# Nanobody substitutions against an N-acetyltransferase domain-containing protein

Target, an N-acetyltransferase domain-containing protein: MCFVPYYKVNHCEEAFAWYQDVNLVYLVDGVKLPYSQATLEAMYSYLDRHGELFWIEVKEKGEWFPIGDITLSQDNLPIVIGNSAYQHRGLGKKILSALIELARVKGWKELRVKEIYTYNHASRRCFKSLGFVENGATEKGRSFILELV

Starting nanobody, numbered sequentially along the chain: QVQLQESGGGLVQPGGSLRLSCAASGRTFSYYAMGWFRQAPGKGREFVASISADGSSTDYTDSVKGRFTISRDNAKNTMYLQMNNLKPEDTATYYCARGLFIRGSRSSDEYDHWGQGTQVTVSS

Folding the sequences together gives this model.
Amino acid sequence: MCFVPYYKVNHCEEAFAWYQDVNLVYLVDGVKLPYSQATLEAMYSYLDRHGELFWIEVKEKGEWFPIGDITLSQDNLPIVIGNSAYQHRGLGKKILSALIELARVKGWKELRVKEIYTYNHASRRCFKSLGFVENGATEKGRSFILELV
Amino acid sequence: QVQLQESGGGLVQPGGSLRLSCAASGRTFSYYAMGWFRQAPGKGREFVASISADGSSTDYTDSVKGRFTISRDNAKNTMYLQMNNLKPEDTATYYCARGLFIRGSRSSDEYDHWGQGTQVTVSS
């Protein structure tokens, strides 16, 4: 598994397929509505401007392919494992651990998550397992923080 | 290129009501969340309310919860803000905005198109 810096022409077709899953979109955005192509492009453009956007790639049978996207930023940490075959396999914790280490190397003092929805139990457990603590109530869930120093 | 036009502003007594409308051009209205922001003289633009692309999810700033209701009619390319029990503190220029995403946001930088604004004045 590795993080590949976002490049618009890489893996857009795979990513579009992930965001057609309304159950995944509900966990991410709180709306059961598949992304249009325009929405997908707007999301990645925003994330690339406001953080470090990566593809998550895995190697199988000698080939690398994307399974999700992540963004490292000081005010939020979006993590999406879009390929269903790789969901619920403990990869979220490994991915988040690697992001935490990257933030430490960059000399950051803390990491924040703006909101994890109350019904997104897997995400909540994953962040808490790595030391994130609740930082306040939000409209549809809770915010989280991790002190790095 | 989407264009947004607000209407329904005006002068109202404290405790009164107004209904703002935001008409959007184009055929992609239902792809995007929408929001209402407001700006009082000498202050920054502040979040009022947002609604998801399909209308299923809404968010409000604390000072308007229970008094304001955001809604949308995707068949008419229109978003609304019903404002009840208006207070002098609600006096501002109100702007509609189209979001980048299907979910709403409190952050103005997640919106890429803005209307010209409509004035709401609540005068005691």
């Amino acid at each position: 598994m590795c993080f590949v810096p976002y490049y618009k022409v890489n893996h857009c077709e795979e990513a579009f397929a992930w965001y057609q899953d309304v159950n995944l979109v509900y966990l991410v955005d709180g709306v059961k509505l598949p992304y249009s192509q325009a929405t997908l492009e707007a999301m990645y453009s925003y994330l690339d401007r406001h953080g470090e956007l990566f593809w998550i790639e895995v190697k199988e049978k000698g080939e690398w392919f994307p399974i999700g996207d992540i963004t490292l930023s000081q005010d939020n940490l979006p993590i999406v494992i879009g390929n269903s075959a790789y969901q619920h396999r403990g990869l979220g914790k490994k991915i988040l651990s690697a992001l935490i280490e990257l933030a430490r190397v960059k000399g950051w003092k803390e990491l924040r998550v703006k909101e994890i929805y109350t019904y997104n139990h897997a995400s909540r457990r994953c962040f808490k397992s790595l030391g994130f603590v609740e930082n306040g109530a939000t409209e549809k869930g809770r915010s989280f923080i991790l002190e790095l120093v | 290129q989407v264009q947004l036009q607000e209407s329904g502003g005006g002068l109202v007594q404290p405790g009164g009501s107004l209904r703002l409308s935001c008409a959007a051009s184009g055929r992609t209205f239902s792809y995007y969340a929408m929001g209402w922001f407001r700006q009082a003289p000498g202050k920054g633009r502040e979040f009022v309310a947002s609604i998801s692309a399909d209308g299923s999810s809404t968010d409000y700033t604390d000072s308007v919860k229970g008094r304001f209701t955001i809604s949308r009619d995707n068949a008419k390319n229109t978003m609304y803000l019903q404002m009840n029990n208006l207070k002098p503190e609600d006096t501002a220029t109100y702007y509609c905005a189209r979001g980048l995403f299907i979910r709403g946001s409190r952050s103005s930088d997640e919106y890429d198109h803005w209307g010209q604004g409509t004035q709401v004045t609540v005068s005691s």

All structures and binding effects described here were predicted by computation, and none was measured.

## Round 1: L100V

Owing to L100V, the complex was predicted to strengthen. Leu100, in the binder's CDR3, had rested against Ala42 and Tyr46 on a target helix. The shorter valine kept only Tyr46, but contacts appeared elsewhere: binder Tyr31 met target Ala38 and made a backbone hydrogen bond to Thr39, which binder Ile102 now touched too. A smaller side chain may have let the loops settle closer to the helix. This variant became the reference.

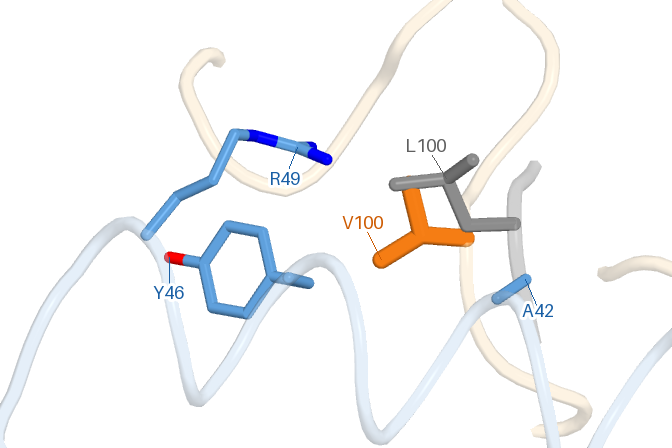
L100V beside target Ala42, Tyr46 and Arg49, with the old side chain in gray, the new one in orange and target residues in blue. Here and below, any dashes link polar atoms that lie close in one sampled model; the description keeps to bonds found in a majority of the models.

## Round 2: I102L

With I102L, the binder likely ranked below the reference. Ile102 of CDR3 lay in a largely hydrophobic patch formed by target Val31, Leu33, Tyr35 and Thr39, with Asp29 alongside. Leucine kept the patch but lost Asp29. Binder Tyr31 also left target Ala38 and Thr39, and binder Ser52 left target Val31. Moving the side-chain branch apparently disturbed the seating of the neighboring loops, and isoleucine stayed.

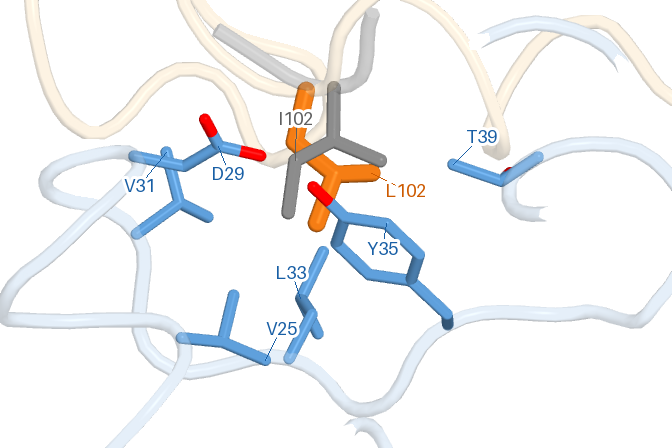
I102L among target Asp29, Val31, Leu33, Tyr35 and Thr39.

## Round 3: Y31D

Y31D, in CDR1, strengthened predicted binding. The tyrosine had leaned on target Ala38. Aspartate gave that up, kept the backbone hydrogen bond to Thr39 and added a hydrogen bond to target Ser36, while binder Asp54 came against target Leu33. Ser36 lies just ahead of the helix, where a short polar acceptor plausibly fits better than a large ring. Asp31 was carried forward.

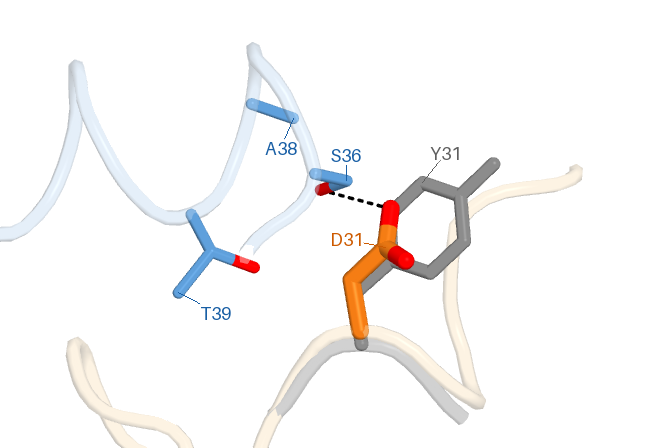
Y31D near target Ser36, Ala38 and Thr39.

## Round 4: Y32Q/R103N

For Y32Q/R103N, the predicted consequence was a large loss, and the binder could no longer be placed reliably. In the reference, Tyr32 of CDR1 covered target Ala42, and Arg103 of CDR3 lay along target Asp29 in a salt bridge. The pair removed an aromatic surface and a complementary charge together, so the damage could not be assigned to either. Neither was kept.

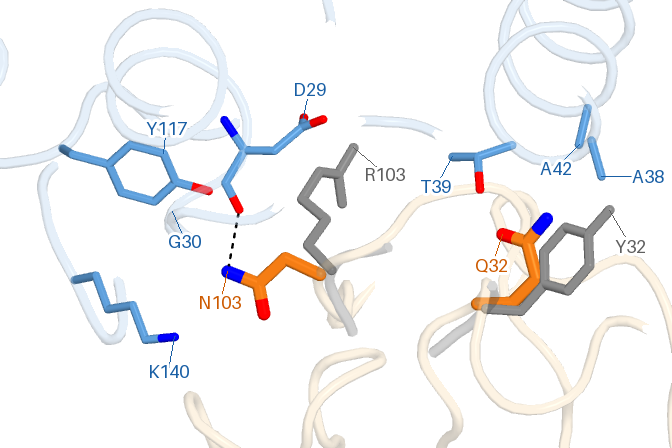
Y32Q/R103N with target Asp29, Ala38, Thr39 and Ala42.

## Round 5: I102G

Owing to I102G, the modelled complex weakened sharply, with no trustworthy binding geometry remaining. Glycine offered no side chain to the target patch around Val31, Leu33 and Tyr35, and would also have made CDR3 more flexible. The result suggested that binder residue 102 was an anchor, and the reference stood.

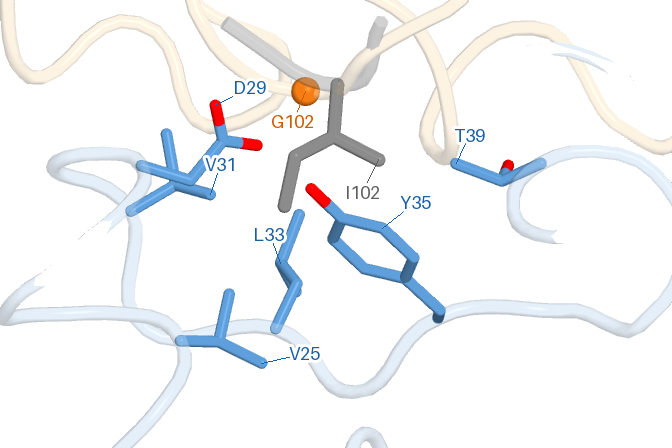
I102G facing target Val31, Leu33, Tyr35 and Thr39.

## Round 6: E110Y

With E110Y, the binder was expected to fall far below the reference. Glu110 of CDR3 had sat against target Tyr46 and formed a salt bridge with target Lys114. Tyrosine removed the charge and introduced a bulky ring, and either could have contributed. The variant's placement was too uncertain to show which, and glutamate was retained.

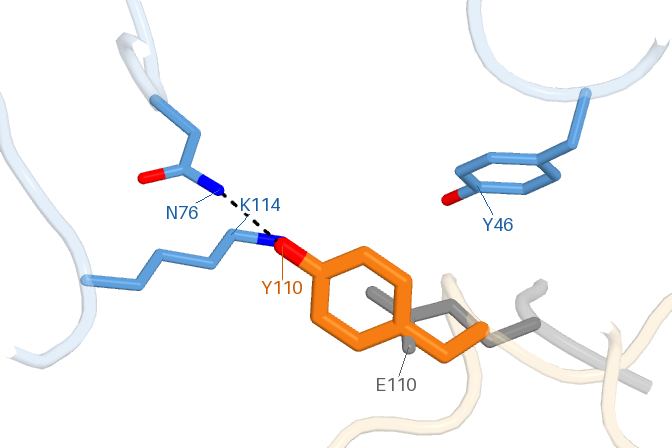
E110Y near target Tyr46, Asn76 and Lys114.

## Round 7: Y32F

Y32F, which removed a hydroxyl from CDR1, improved predicted binding. Tyrosine had contacted only target Ala42, whereas phenylalanine spread over Ala38, Thr39 and Ala42. These small side chains offer a shallow, methyl-rich helix face, and a purely nonpolar ring could probably lie against it without the cost of burying a hydroxyl. The Phe32 design became the reference.

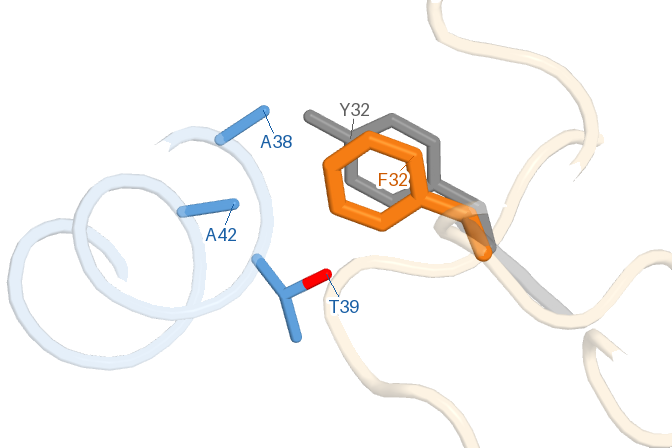
Y32F beside target Ala38, Thr39 and Ala42.

## Round 8: A33G/D112N

For A33G/D112N, the computed consequence was no real difference. Neither binder position, 33 in CDR1 or 112 in CDR3, held a steady target contact before or after. There was a small indirect rearrangement, as binder Val100 gained target Ala42 and binder Ile102 lost target Thr39. Those changes may have offset each other, and the pair was not adopted.

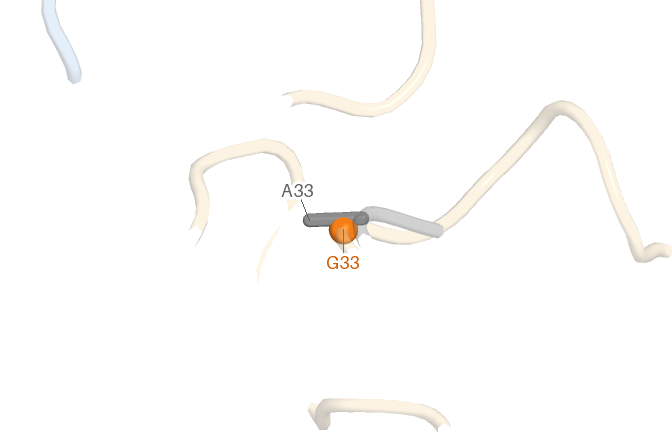
A33G, with no target residue near enough to draw.

## Round 9: V100W

Owing to V100W, the complex was predicted to weaken. Valine had touched only target Tyr46, while tryptophan stretched along the helix over Ala42, Ser45, Tyr46 and Arg49. Framework Lys65 of the binder also formed a salt bridge with target Glu139. The broader contact did not explain the loss, but valine had now outranked both leucine and tryptophan, suggesting that bulk here hindered the fit. Val100 stayed.

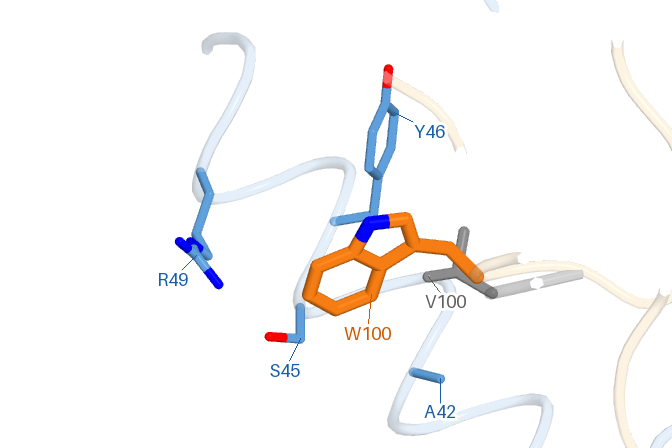
V100W along target Ala42, Ser45, Tyr46 and Arg49.

## Round 10: I102Q/R106S

With I102Q/R106S, the binder likely dropped below the reference. Gln102 still reached target Val31, Leu33 and Tyr35 and hydrogen-bonded to the Leu33 backbone, but lost Asp29 and Thr39. Further along CDR3, serine abolished the salt bridge from Arg106 to target Glu139. In CDR2, Ser52 and Asp54 lost target Val31 and Leu33, respectively. An amide in a hydrophobic patch and a missing ion pair were both plausible causes, and the round could not separate them. Both substitutions were dropped.

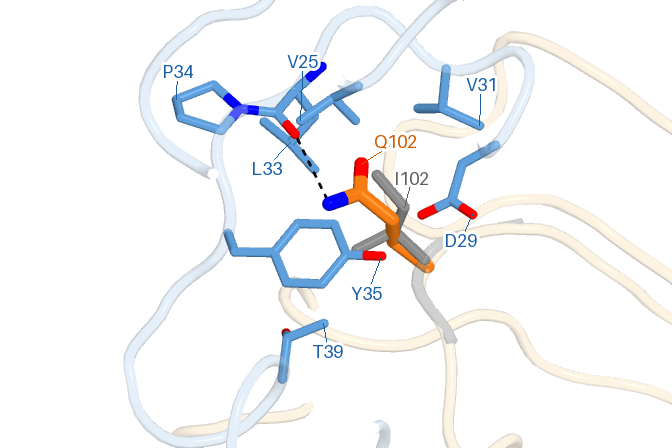
I102Q among target Asp29, Val31, Leu33, Tyr35 and Thr39.

## Round 11: I102A

I102A, in CDR3, greatly weakened predicted binding. Alanine only grazed target Val31, Leu33 and Thr39, and no longer reached Asp29 or Tyr35. Binder Ser52 and Asp54 again lost their hold on the same target loop. Since alanine lacks glycine's unusual flexibility, the poor showing of both pointed to missing hydrophobic volume as the shared problem. The reference was unchanged.

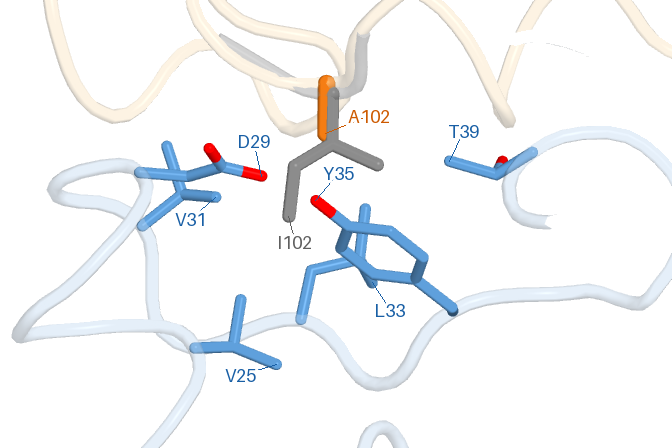
I102A facing target Val31, Leu33, Tyr35 and Thr39.

## Round 12: D112N

For D112N alone, the prediction was essentially no change. This CDR3 position made no lasting contact with the target as either the acid or the amide, so its charge seemed to matter little. The shifts at binder Val100 and Ile102 seen in round 8 did not recur, which suggested that they had come from A33G. Asp112 remained.

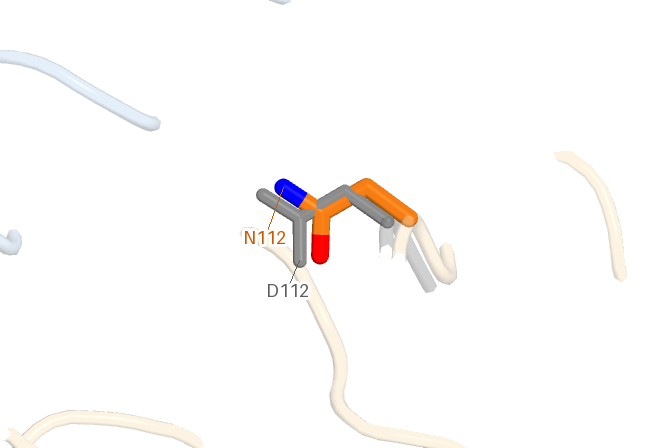
D112N, with no target residue within drawing distance.

## Round 13: S56G

After S56G, the modelled complex held about as well as before. Ser56 of CDR2 had only brushed target Val31, and glycine had no steady contact at all. Nearby, binder Asp54 slipped off target Leu33 without evident cost, so these peripheral contacts probably contributed little. The substitution was not taken up.

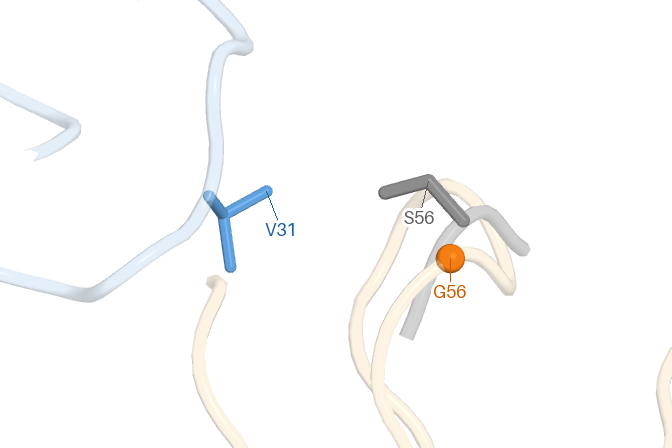
S56G near target Val31.

## Round 14: S30I

With S30I, the binder likely ranked alongside the reference. Ser30 of CDR1 had skimmed target Leu33, but the larger isoleucine found no consistent partner there or elsewhere. Added hydrophobicity apparently brought nothing where the side chain did not engage the target, and serine was kept.

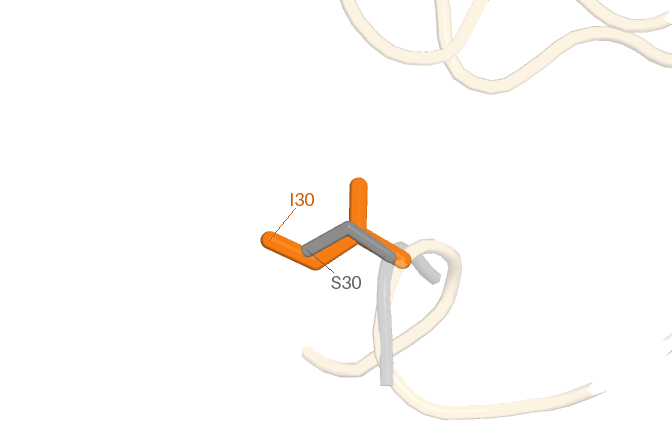
S30I, with no target residue close enough to show.

## Round 15: D109T

D109T, in CDR3, left predicted binding about where it was. Asp109 had hydrogen-bonded to target His50 in the starting design, but in the current reference it made only glancing contact with Tyr46 and His50. Threonine did the same. A small neutral residue thus seemed to serve as well as the acid, and the reference stood.

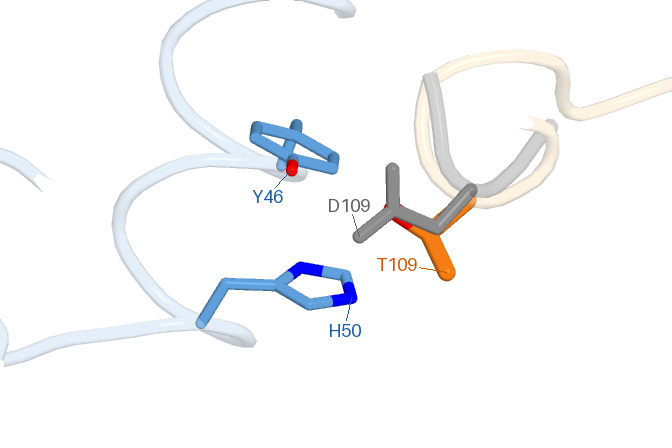
D109T beside target Tyr46 and His50.

## Round 16: E110S

For E110S, the predicted consequence was a loss. Serine, short and uncharged, gave up the salt bridge to target Lys114 and kept only a faint touch on Tyr46. Both replacements of binder Glu110 had now ranked lower, which suggested that its charge and reach mattered. Tyrosine's heavier penalty may have reflected crowding as well. Glu110 stayed.

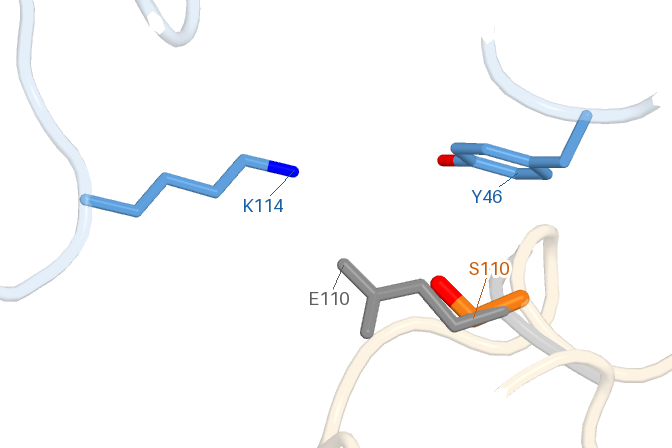
E110S near target Tyr46 and Lys114.

## Round 17: D109W

Owing to D109W, the complex was predicted to weaken severely, and no dependable arrangement of the two proteins emerged. Binder Asp109 had been only marginally in contact with target Tyr46 and His50, and threonine had been tolerated, so losing the charge was an unlikely cause. More probably the indole was too large for the space or distorted CDR3. It was not kept.

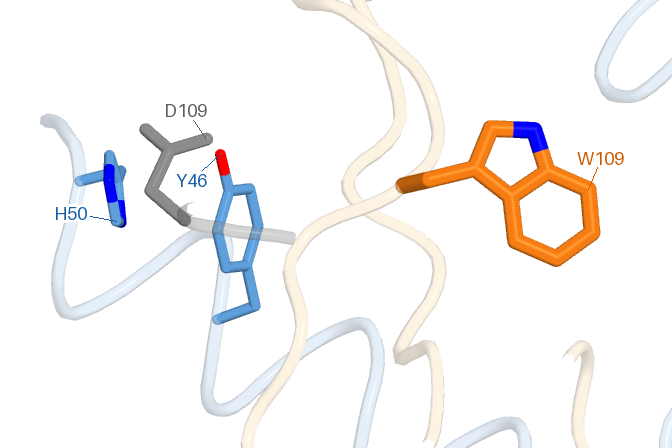
D109W laid onto the earlier design's pose, beside target Tyr46 and His50.

## Round 18: A33G/I102L

With A33G/I102L, the binder likely ranked above the reference, and both substitutions were adopted. Gly33, like the alanine, had no steady target contact. Leu102 kept target Val31, Leu33, Tyr35 and Thr39, and exchanged the packing against Asp29 for a backbone hydrogen bond. Binder Arg103 added its own backbone hydrogen bond to Asp29, and binder Val100 regained target Ala42, although binder Ser52 lost target Val31.

I102L had ranked lower in round 2, and A33G had made no clear difference when paired with D112N. Removing the alanine methyl may have given CDR3 room to seat leucine differently. However, Y31D and Y32F had also entered since round 2, so neither substitution could be credited alone.

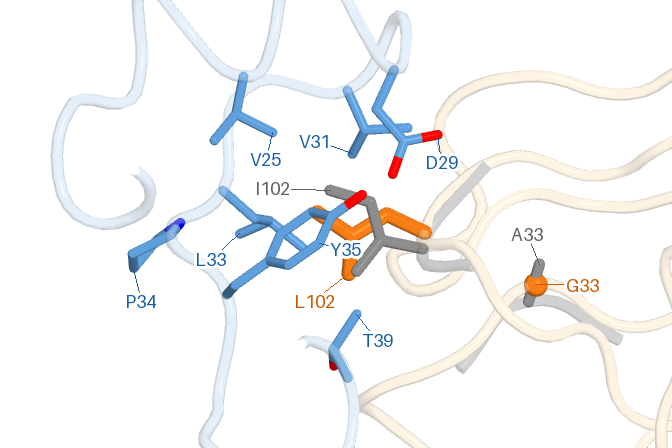
I102L, made together with A33G, among target Asp29, Val31, Leu33, Tyr35 and Thr39.

## The best design

The best design carried Y31D/Y32F/A33G/L100V/I102L. It was predicted to bind far better than the starting nanobody, with a confidently modelled interface.

Its sequence was: QVQLQESGGGLVQPGGSLRLSCAASGRTFSDFGMGWFRQAPGKGREFVASISADGSSTDYTDSVKGRFTISRDNAKNTMYLQMNNLKPEDTATYYCARGVFLRGSRSSDEYDHWGQGTQVTVSS

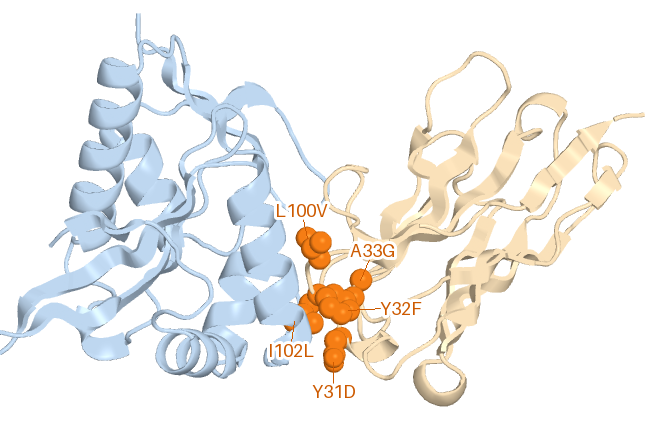
The whole final complex, with the target in pale blue, the binder in pale orange and side chains that differ from the start as orange spheres.

## What this target wants from a binder

The predictions favored close nonpolar coverage of the target helix from Ala38 to Tyr46. Binder Phe32 covered Ala38, Thr39 and Ala42, a compact Val100 met Ala42 and Tyr46, and Phe101, which was never varied, lay against Met43 and Tyr46. The adjoining target patch of Val31, Leu33, Tyr35 and Thr39 called for a full-sized branched aliphatic residue at binder position 102, with the choice of isoleucine or leucine depending on its surroundings.

Around this core, the models favored well-matched polar partners: binder Asp31 for target Ser36, and binder Glu110 for target Lys114. Binder Arg103 paired with target Asp29 and reached the Val28 backbone, though its contribution was never isolated. CDR2 added a hydrogen bond from Ser57 to target Lys140. Binder Asp59 and Asp109 remained near like charges on target Glu139 and Asp75, and no round showed a benefit from relieving either.

The substitutions tried at binder positions 30, 56 and 112 made little predicted difference. The predictions argued against shrinking residue 102 to alanine or glycine, replacing Glu110 with serine or tyrosine, and putting tryptophan at 100 or 109.